The target is the regulatory protein RecX from Nitrospinaceae.

Target sequence: MWIWGMRVNPLNPKAKNPPRPRPPDRPAMPPEEEVQQARSLAYRYLSYRDRSERETADHLRKKGLDEVVVQETLRYLKEANYLDDRRFAEHWARTRAENKQFGKYRLRQELVGKGLTQDLIDETLDALFDTVREIDLARACVEKKLRSMQDLDPDKKKRRLTGLLQRKGFSSHIIYQVLD

Starting binder: MIPLIEMTREQRQYHLALIVLLDLNGLTLSQAGQLTEAQKAQFRRILAEIREEYKEIAKQEDD

This is the structural model for those sequences.
Amino acid sequence: MWIWGMRVNPLNPKAKNPPRPRPPDRPAMPPEEEVQQARSLAYRYLSYRDRSERETADHLRKKGLDEVVVQETLRYLKEANYLDDRRFAEHWARTRAENKQFGKYRLRQELVGKGLTQDLIDETLDALFDTVREIDLARACVEKKLRSMQDLDPDKKKRRLTGLLQRKGFSSHIIYQVLD
Amino acid sequence: MIPLIEMTREQRQYHLALIVLLDLNGLTLSQAGQLTEAQKAQFRRILAEIREEYKEIAKQEDD
């Protein structure tokens, strides 16, 4: 193979009496230690939570690993099912919707930030909102916030709840329905 | 194998510490029952490191 068989030695043209053969120069491939370091770093990064492929790649790059090593590590982890962007997207979106009451626009923003493709994001959000009604998330968000509100002015309540629902990523249509 | 997202925090830490150990020693999962005492000590160090790293990552990723 070209890569692992390439010699890096810039020897001049052979002399009439070439010296005794030397061991081949090592190929310009990452050393075994760097590959082991990359895998260890990736496994440790995964110990906290599931990760997207982009998150893992960025983490390894920040650790100073060569791009060839990063890509090989991603390939290895995908084959071993430690990385799976579809699995990551599904779990992330559902968990964030349930725990933070984020609407569709905010969930899209977060998944884009994780480096997922537009097609996978669309598929993920469509599947989530086939099983969860976005308006029910907005209502849960409002109910949760109302427990801590002491304001008696209906107009002030509506304005503050509108701002909250906008930040949570709900559309104007959903906000109007929830707040009447 | 149980997917990582279905594991508890403790299960995930243990599993990944074991995988790191096996990888560093060129071992397969089926050989995990035959670790030397030195490898068992190495496992315990890796697990302790992962537990400590978890606390640091949690501080940084607290959303």

All structures and binding effects here are model predictions, and experiments might show something different.

## Ile46→Leu and Glu49→Gln

In helix 2 of the starting binder, our first template, Ile46 grazes target Arg44 and Glu49 forms a salt bridge with it. Are Ile46→Leu and Glu49→Gln together expected to enhance or reduce affinity?

Prediction: Reduce it, sharply. Leu46 still only grazes Arg44, Gln49 offers a neutral hydrogen bond, and binder Asp63 loses its backbone hydrogen bond to target Lys100. Losing the charge pair is a plausible cause, though neither swap is tried alone.

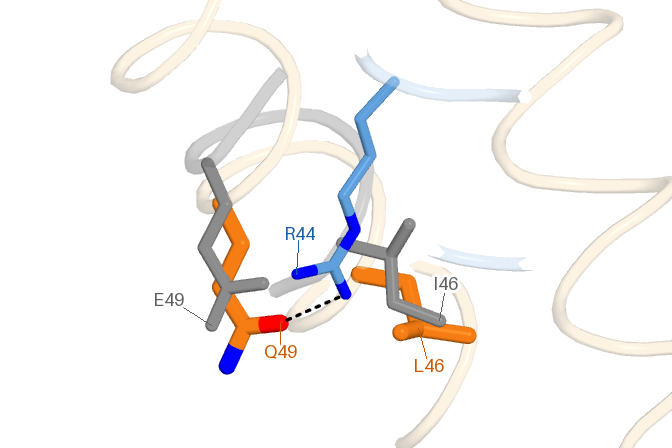
Ile46→Leu and Glu49→Gln by Arg44, with old side chains gray, new ones orange and target residues blue. Throughout, dashed lines are the polar contacts of just the one model drawn; only those that persist from model to model count as bonds in the text.

## Leu24→Tyr

Binder Leu24, in helix 1, rests against target Gln36 and makes a backbone hydrogen bond to it. Does Leu24→Tyr leave binding unchanged?

Prediction: Yes, essentially. Tyr24 only brushes Gln36, so the lost contacts seem to matter little. Leucine stays.

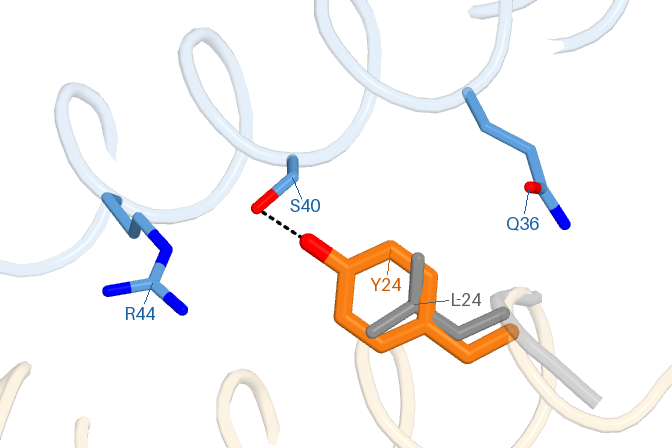
Leu24→Tyr near target Gln36, Ser40 and Arg44.

## Leu16→Val

Binder Leu16, in helix 1, lies against target Tyr43, Leu46, Ser47 and Tyr82. True or false: Leu16→Val changes binding very little.

Prediction: False; binding improves, and this variant becomes the template. The binder shifts, and the smaller Val16 touches only Tyr43 and Ser47. The contacts alone do not explain the gain.

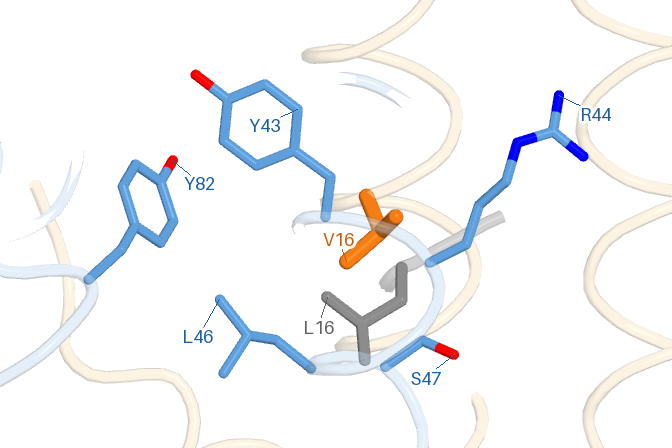
Leu16→Val among target Tyr43, Leu46, Ser47 and Tyr82.

## Ile19→Met

Binder Ile19, in helix 1, sits against target Tyr43. Is the Ile19→Met variant a better binder than the template?

Prediction: No, they are on par. Met19 keeps the Tyr43 contact, and a shift brings binder His15 against target Tyr82. Either nonpolar chain apparently covers the Tyr43 ring adequately, and isoleucine stays.

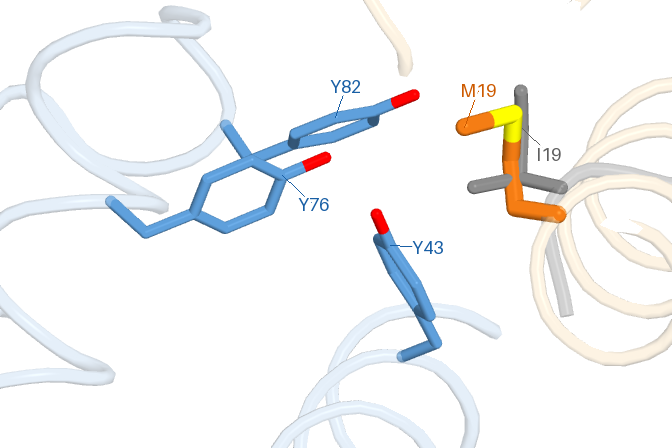
Ile19→Met near target Tyr43, Tyr76 and Tyr82.

## Ile19→Glu and Ile46→Leu

The template's Ile19 contacts target Tyr43, while its Ile46 skims Arg44. Should Ile19→Glu with Ile46→Leu raise or lower predicted affinity?

Prediction: Lower it, so both are dropped. With the binder repositioned, Glu19 touches Tyr43 and Tyr82 and hydrogen-bonds to the latter, while Leu46 still skims Arg44. Shielding a charge from water may cost more than the new bond repays, but Leu46 could also be responsible.

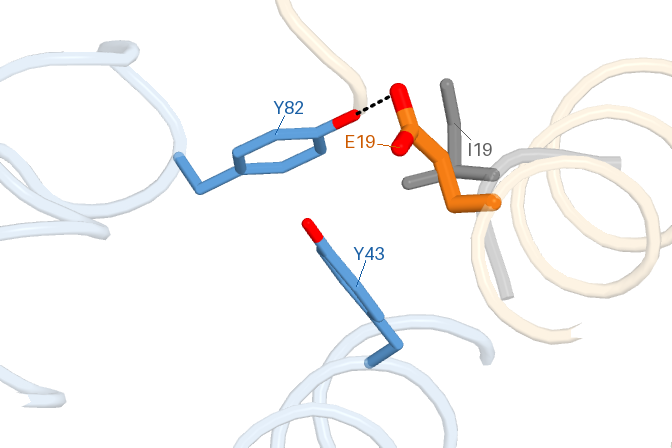
Ile19→Glu beside target Tyr43 and Tyr82.

## Ile19→Phe and Ile57→His

Binder Ile19 meets target Tyr43, and Ile57, in helix 2, meets Tyr48. Is binding the same after Ile19→Phe and Ile57→His?

Prediction: No, it falls steeply, and neither is kept. The binder moves, with Phe19 still on Tyr43 and His57 reaching both Tyr45 and Tyr48. One of the rigid rings may fit poorly, or histidine may be too polar; this pairing cannot tell us which.

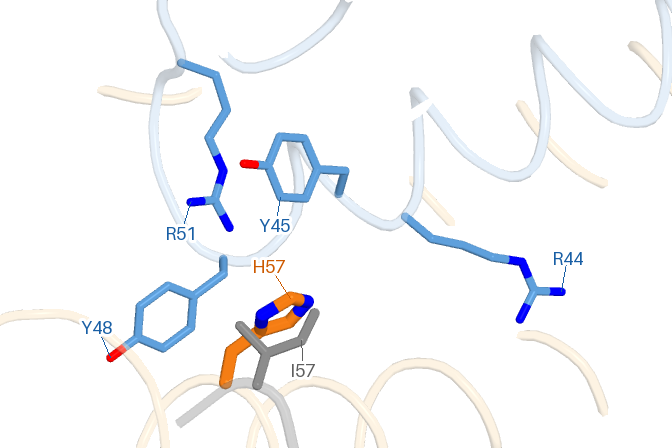
Ile57→His near target Tyr45 and Tyr48.

## Val16→Glu

Binder Val16 nestles against target Tyr43 and Ser47. True or false: Val16→Glu has little effect on binding.

Prediction: False; binding deteriorates greatly, and valine stays. The complex has no reliable modelled arrangement, so new contacts cannot be described. A carboxylate is probably ill suited to this largely nonpolar patch.

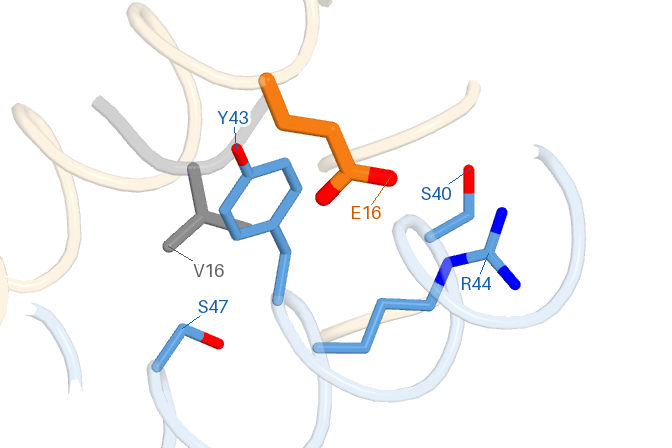
Val16→Glu near target Tyr43 and Ser47.

## Leu24→Gln

In the current template, Leu24 makes only glancing contact with target Gln36. Does Leu24→Gln make a better binder?

Prediction: No, the two are comparable, and the template stands. Gln24 lightly touches Gln36 and Ser40. The position seems peripheral enough to take either a polar or a nonpolar side chain.

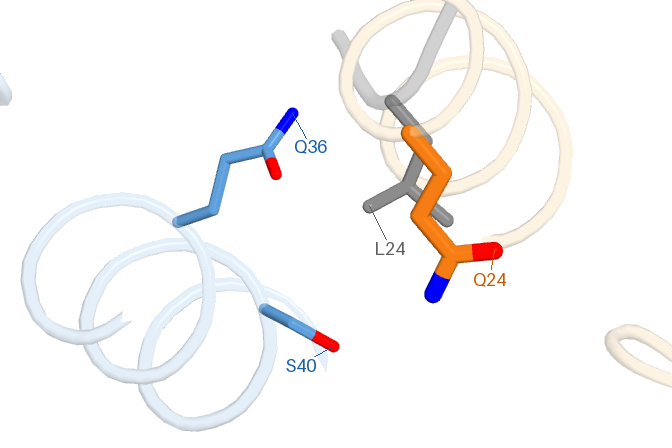
Leu24→Gln beside target Gln36 and Ser40.

## Ile57→Met

Binder Ile57 leans on target Tyr48. Is Ile57→Met expected to strengthen or weaken binding?

Prediction: Strengthen it, making this the new template. The binder resettles with Met57 against both Tyr45 and Tyr48. Histidine reached both too, in a variant that fared badly, so methionine's flexible, nonpolar chain may matter as well as its reach.

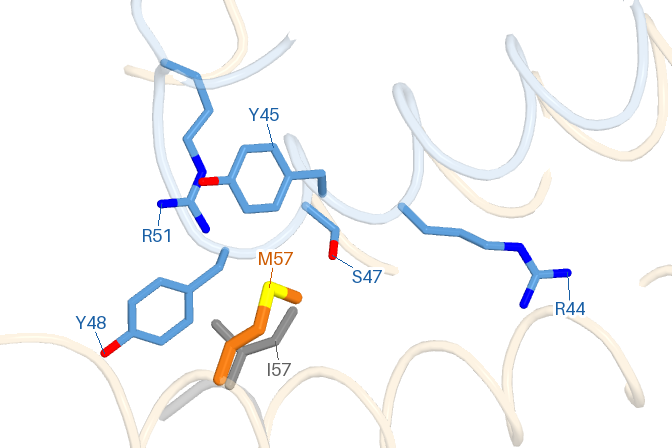
Ile57→Met near target Tyr45 and Tyr48.

## Leu24→Tyr with Met57 in place

Binder Leu24 still just brushes target Gln36. Does Leu24→Tyr leave this template's binding unchanged?

Prediction: Yes, more or less, so leucine remains. After a shift, Tyr24 lies against Gln36 and Ser40, with a backbone hydrogen bond to the first and another hydrogen bond to the second. Binder Tyr54 also gains contact with target Ser47. The new bonds may merely replace bonds to water.

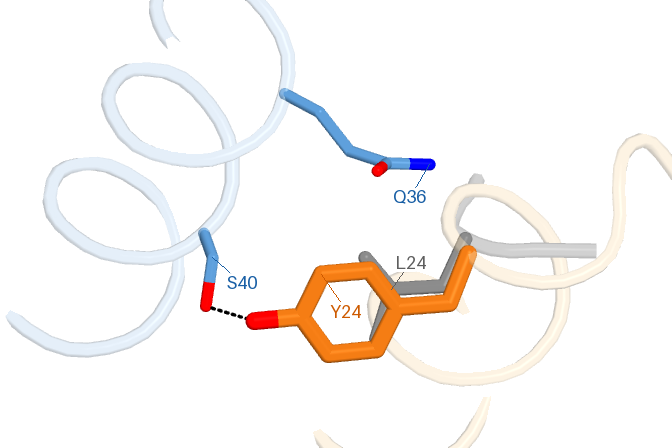
Leu24→Tyr beside target Gln36 and Ser40.

## Val16→Met and Tyr54→Phe

Binder Val16 touches target Tyr43 and Ser47, and Tyr54, in helix 2, rests on Tyr48. True or false: Val16→Met with Tyr54→Phe hardly alters binding.

Prediction: False; binding improves, and both swaps enter the template. Met16 adds contacts with target Leu46 and Tyr82, while Phe54 stays on Tyr48. As the binder shifts, its Arg12 moves its hydrogen bonds from the backbone of target Ser47 and Tyr48 to that of Leu46 and Arg49.

Leu16 touched the same four residues as Met16 yet trailed valine, so any benefit from methionine probably lies in its unbranched shape. The credit could also belong to Phe54.

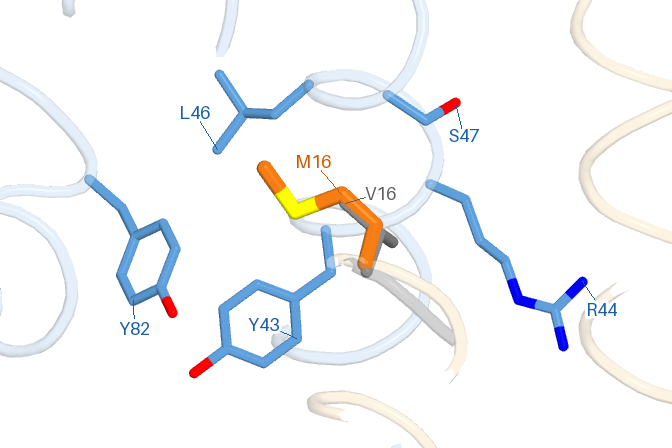
Val16→Met among target Tyr43, Leu46, Ser47 and Tyr82.

## Met16→Val and Ala58→Val

Binder Met16 spans target Tyr43, Leu46, Ser47 and Tyr82, and Ala58, in helix 2, abuts Tyr48. Does the variant with Met16→Val and Ala58→Val outdo the template?

Prediction: No, it is a poorer binder and is set aside. Val16 gives up Leu46 and Tyr82, while Val58 keeps Tyr48. Binder His15 and Glu53 also lose their packing against target Tyr82 and Arg44, respectively. This fits a preference for Met16, but valine's bulk or lower helix propensity at 58 could be at fault instead.

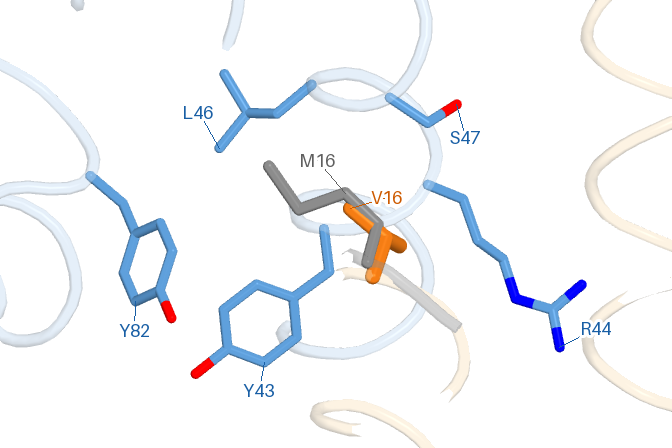
Met16→Val among target Tyr43, Leu46, Ser47 and Tyr82.

## Asp63→Glu

Asp63, at the tip of the binder's tail, makes a backbone hydrogen bond with target Lys100. Is Asp63→Glu expected to enhance or reduce affinity?

Prediction: Neither, and aspartate stays. Glu63 keeps the bond, which probably depends little on side-chain length.

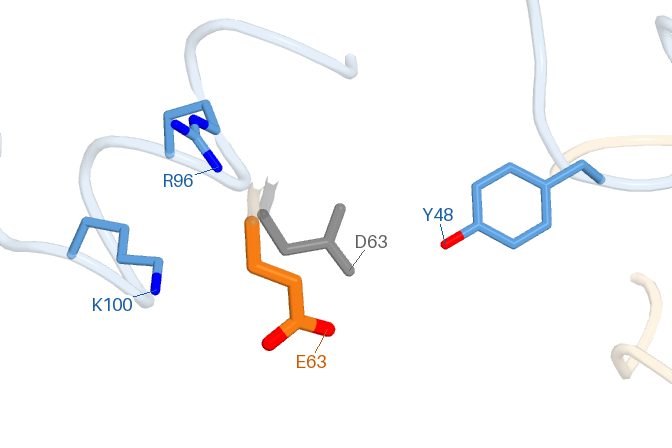
Asp63→Glu near target Arg96 and Lys100.

## Asp63→Asn

Binder Asp63 is negatively charged, and its contact is that backbone hydrogen bond to target Lys100. Does Asp63→Asn leave binding as it is?

Prediction: Yes, roughly, so the template is retained. Asn63 makes backbone hydrogen bonds with both Arg96 and Lys100. The side-chain charge appears dispensable here.

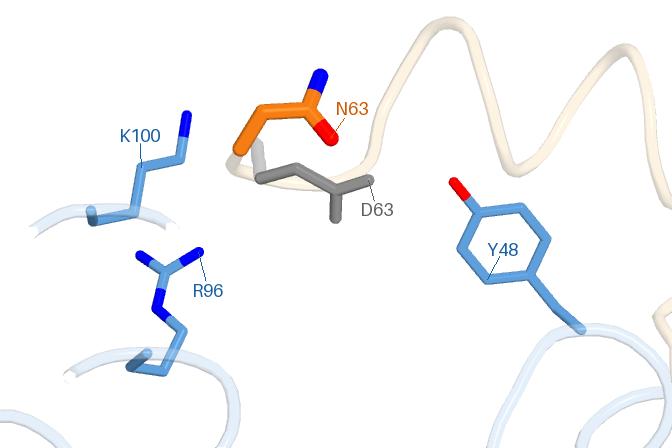
Asp63→Asn near target Arg96 and Lys100.

## Glu53→Leu

Binder Glu53, in helix 2, lies along target Arg44 and forms a salt bridge with it. True or false: Glu53→Leu makes little difference to binding.

Prediction: False; binding drops heavily, and glutamate stays. Leu53 still touches Arg44 but cannot pair with its charge, the likely source of the loss. The binder also shifts, parting its Val20 from target Ser40 and its Asp63 from Lys100.

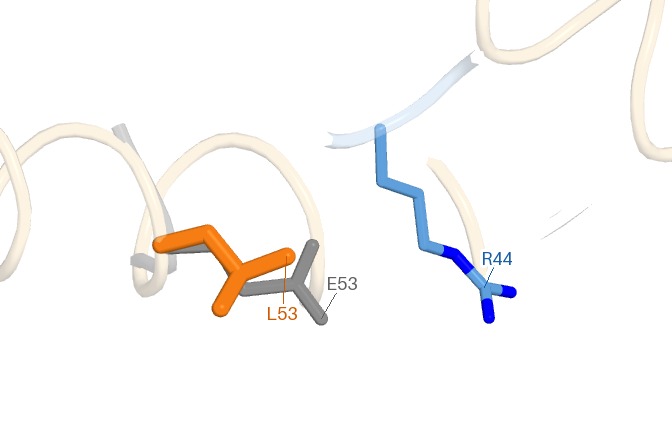
Glu53→Leu by target Arg44, with the old binder overlaid on the new pose.

## What the target wants

The best design carries Leu16→Met, Tyr54→Phe and Ile57→Met relative to the start. It is predicted to bind far better, with a confidently modelled interface.

Final binder: MIPLIEMTREQRQYHMALIVLLDLNGLTLSQAGQLTEAQKAQFRRILAEIREEFKEMAKQEDD

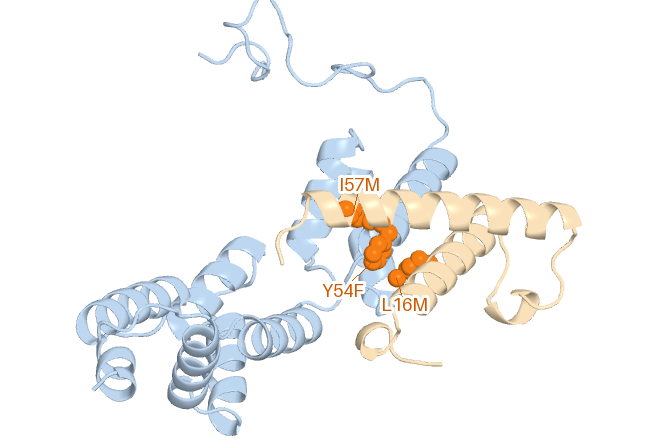
The final complex, with the target pale blue, the binder pale orange and side chains that differ from the start as orange spheres.

The predictions favor nonpolar side chains over two tyrosine-rich patches of the target. In binder helix 1, Met16, Ile19 and Val20 cover Tyr43, with Met16 also reaching Leu46 and Tyr82. In helix 2, Phe54, Met57 and Ala58 cover Tyr48, with Met57 extending to Tyr45. Methionine at 57 helps on its own, whereas Met16 and Phe54 are gained as a pair.

The predictions also favor acidic partners for target Arg44: binder Glu53 most clearly, and probably Glu49. Binder Asp23 pairs with target Arg39, and Glu61 with Arg49 and Arg51, though neither is varied. Binder positions 24 and 63 tolerate every swap tried.

The changes to avoid are an acid at 16 and loss of the charge at 53. Glu19, Phe19, Leu46, Gln49, His57 and Val58 warrant caution, although each appears only in paired swaps. Extra contacts alone are no guarantee of stronger predicted binding.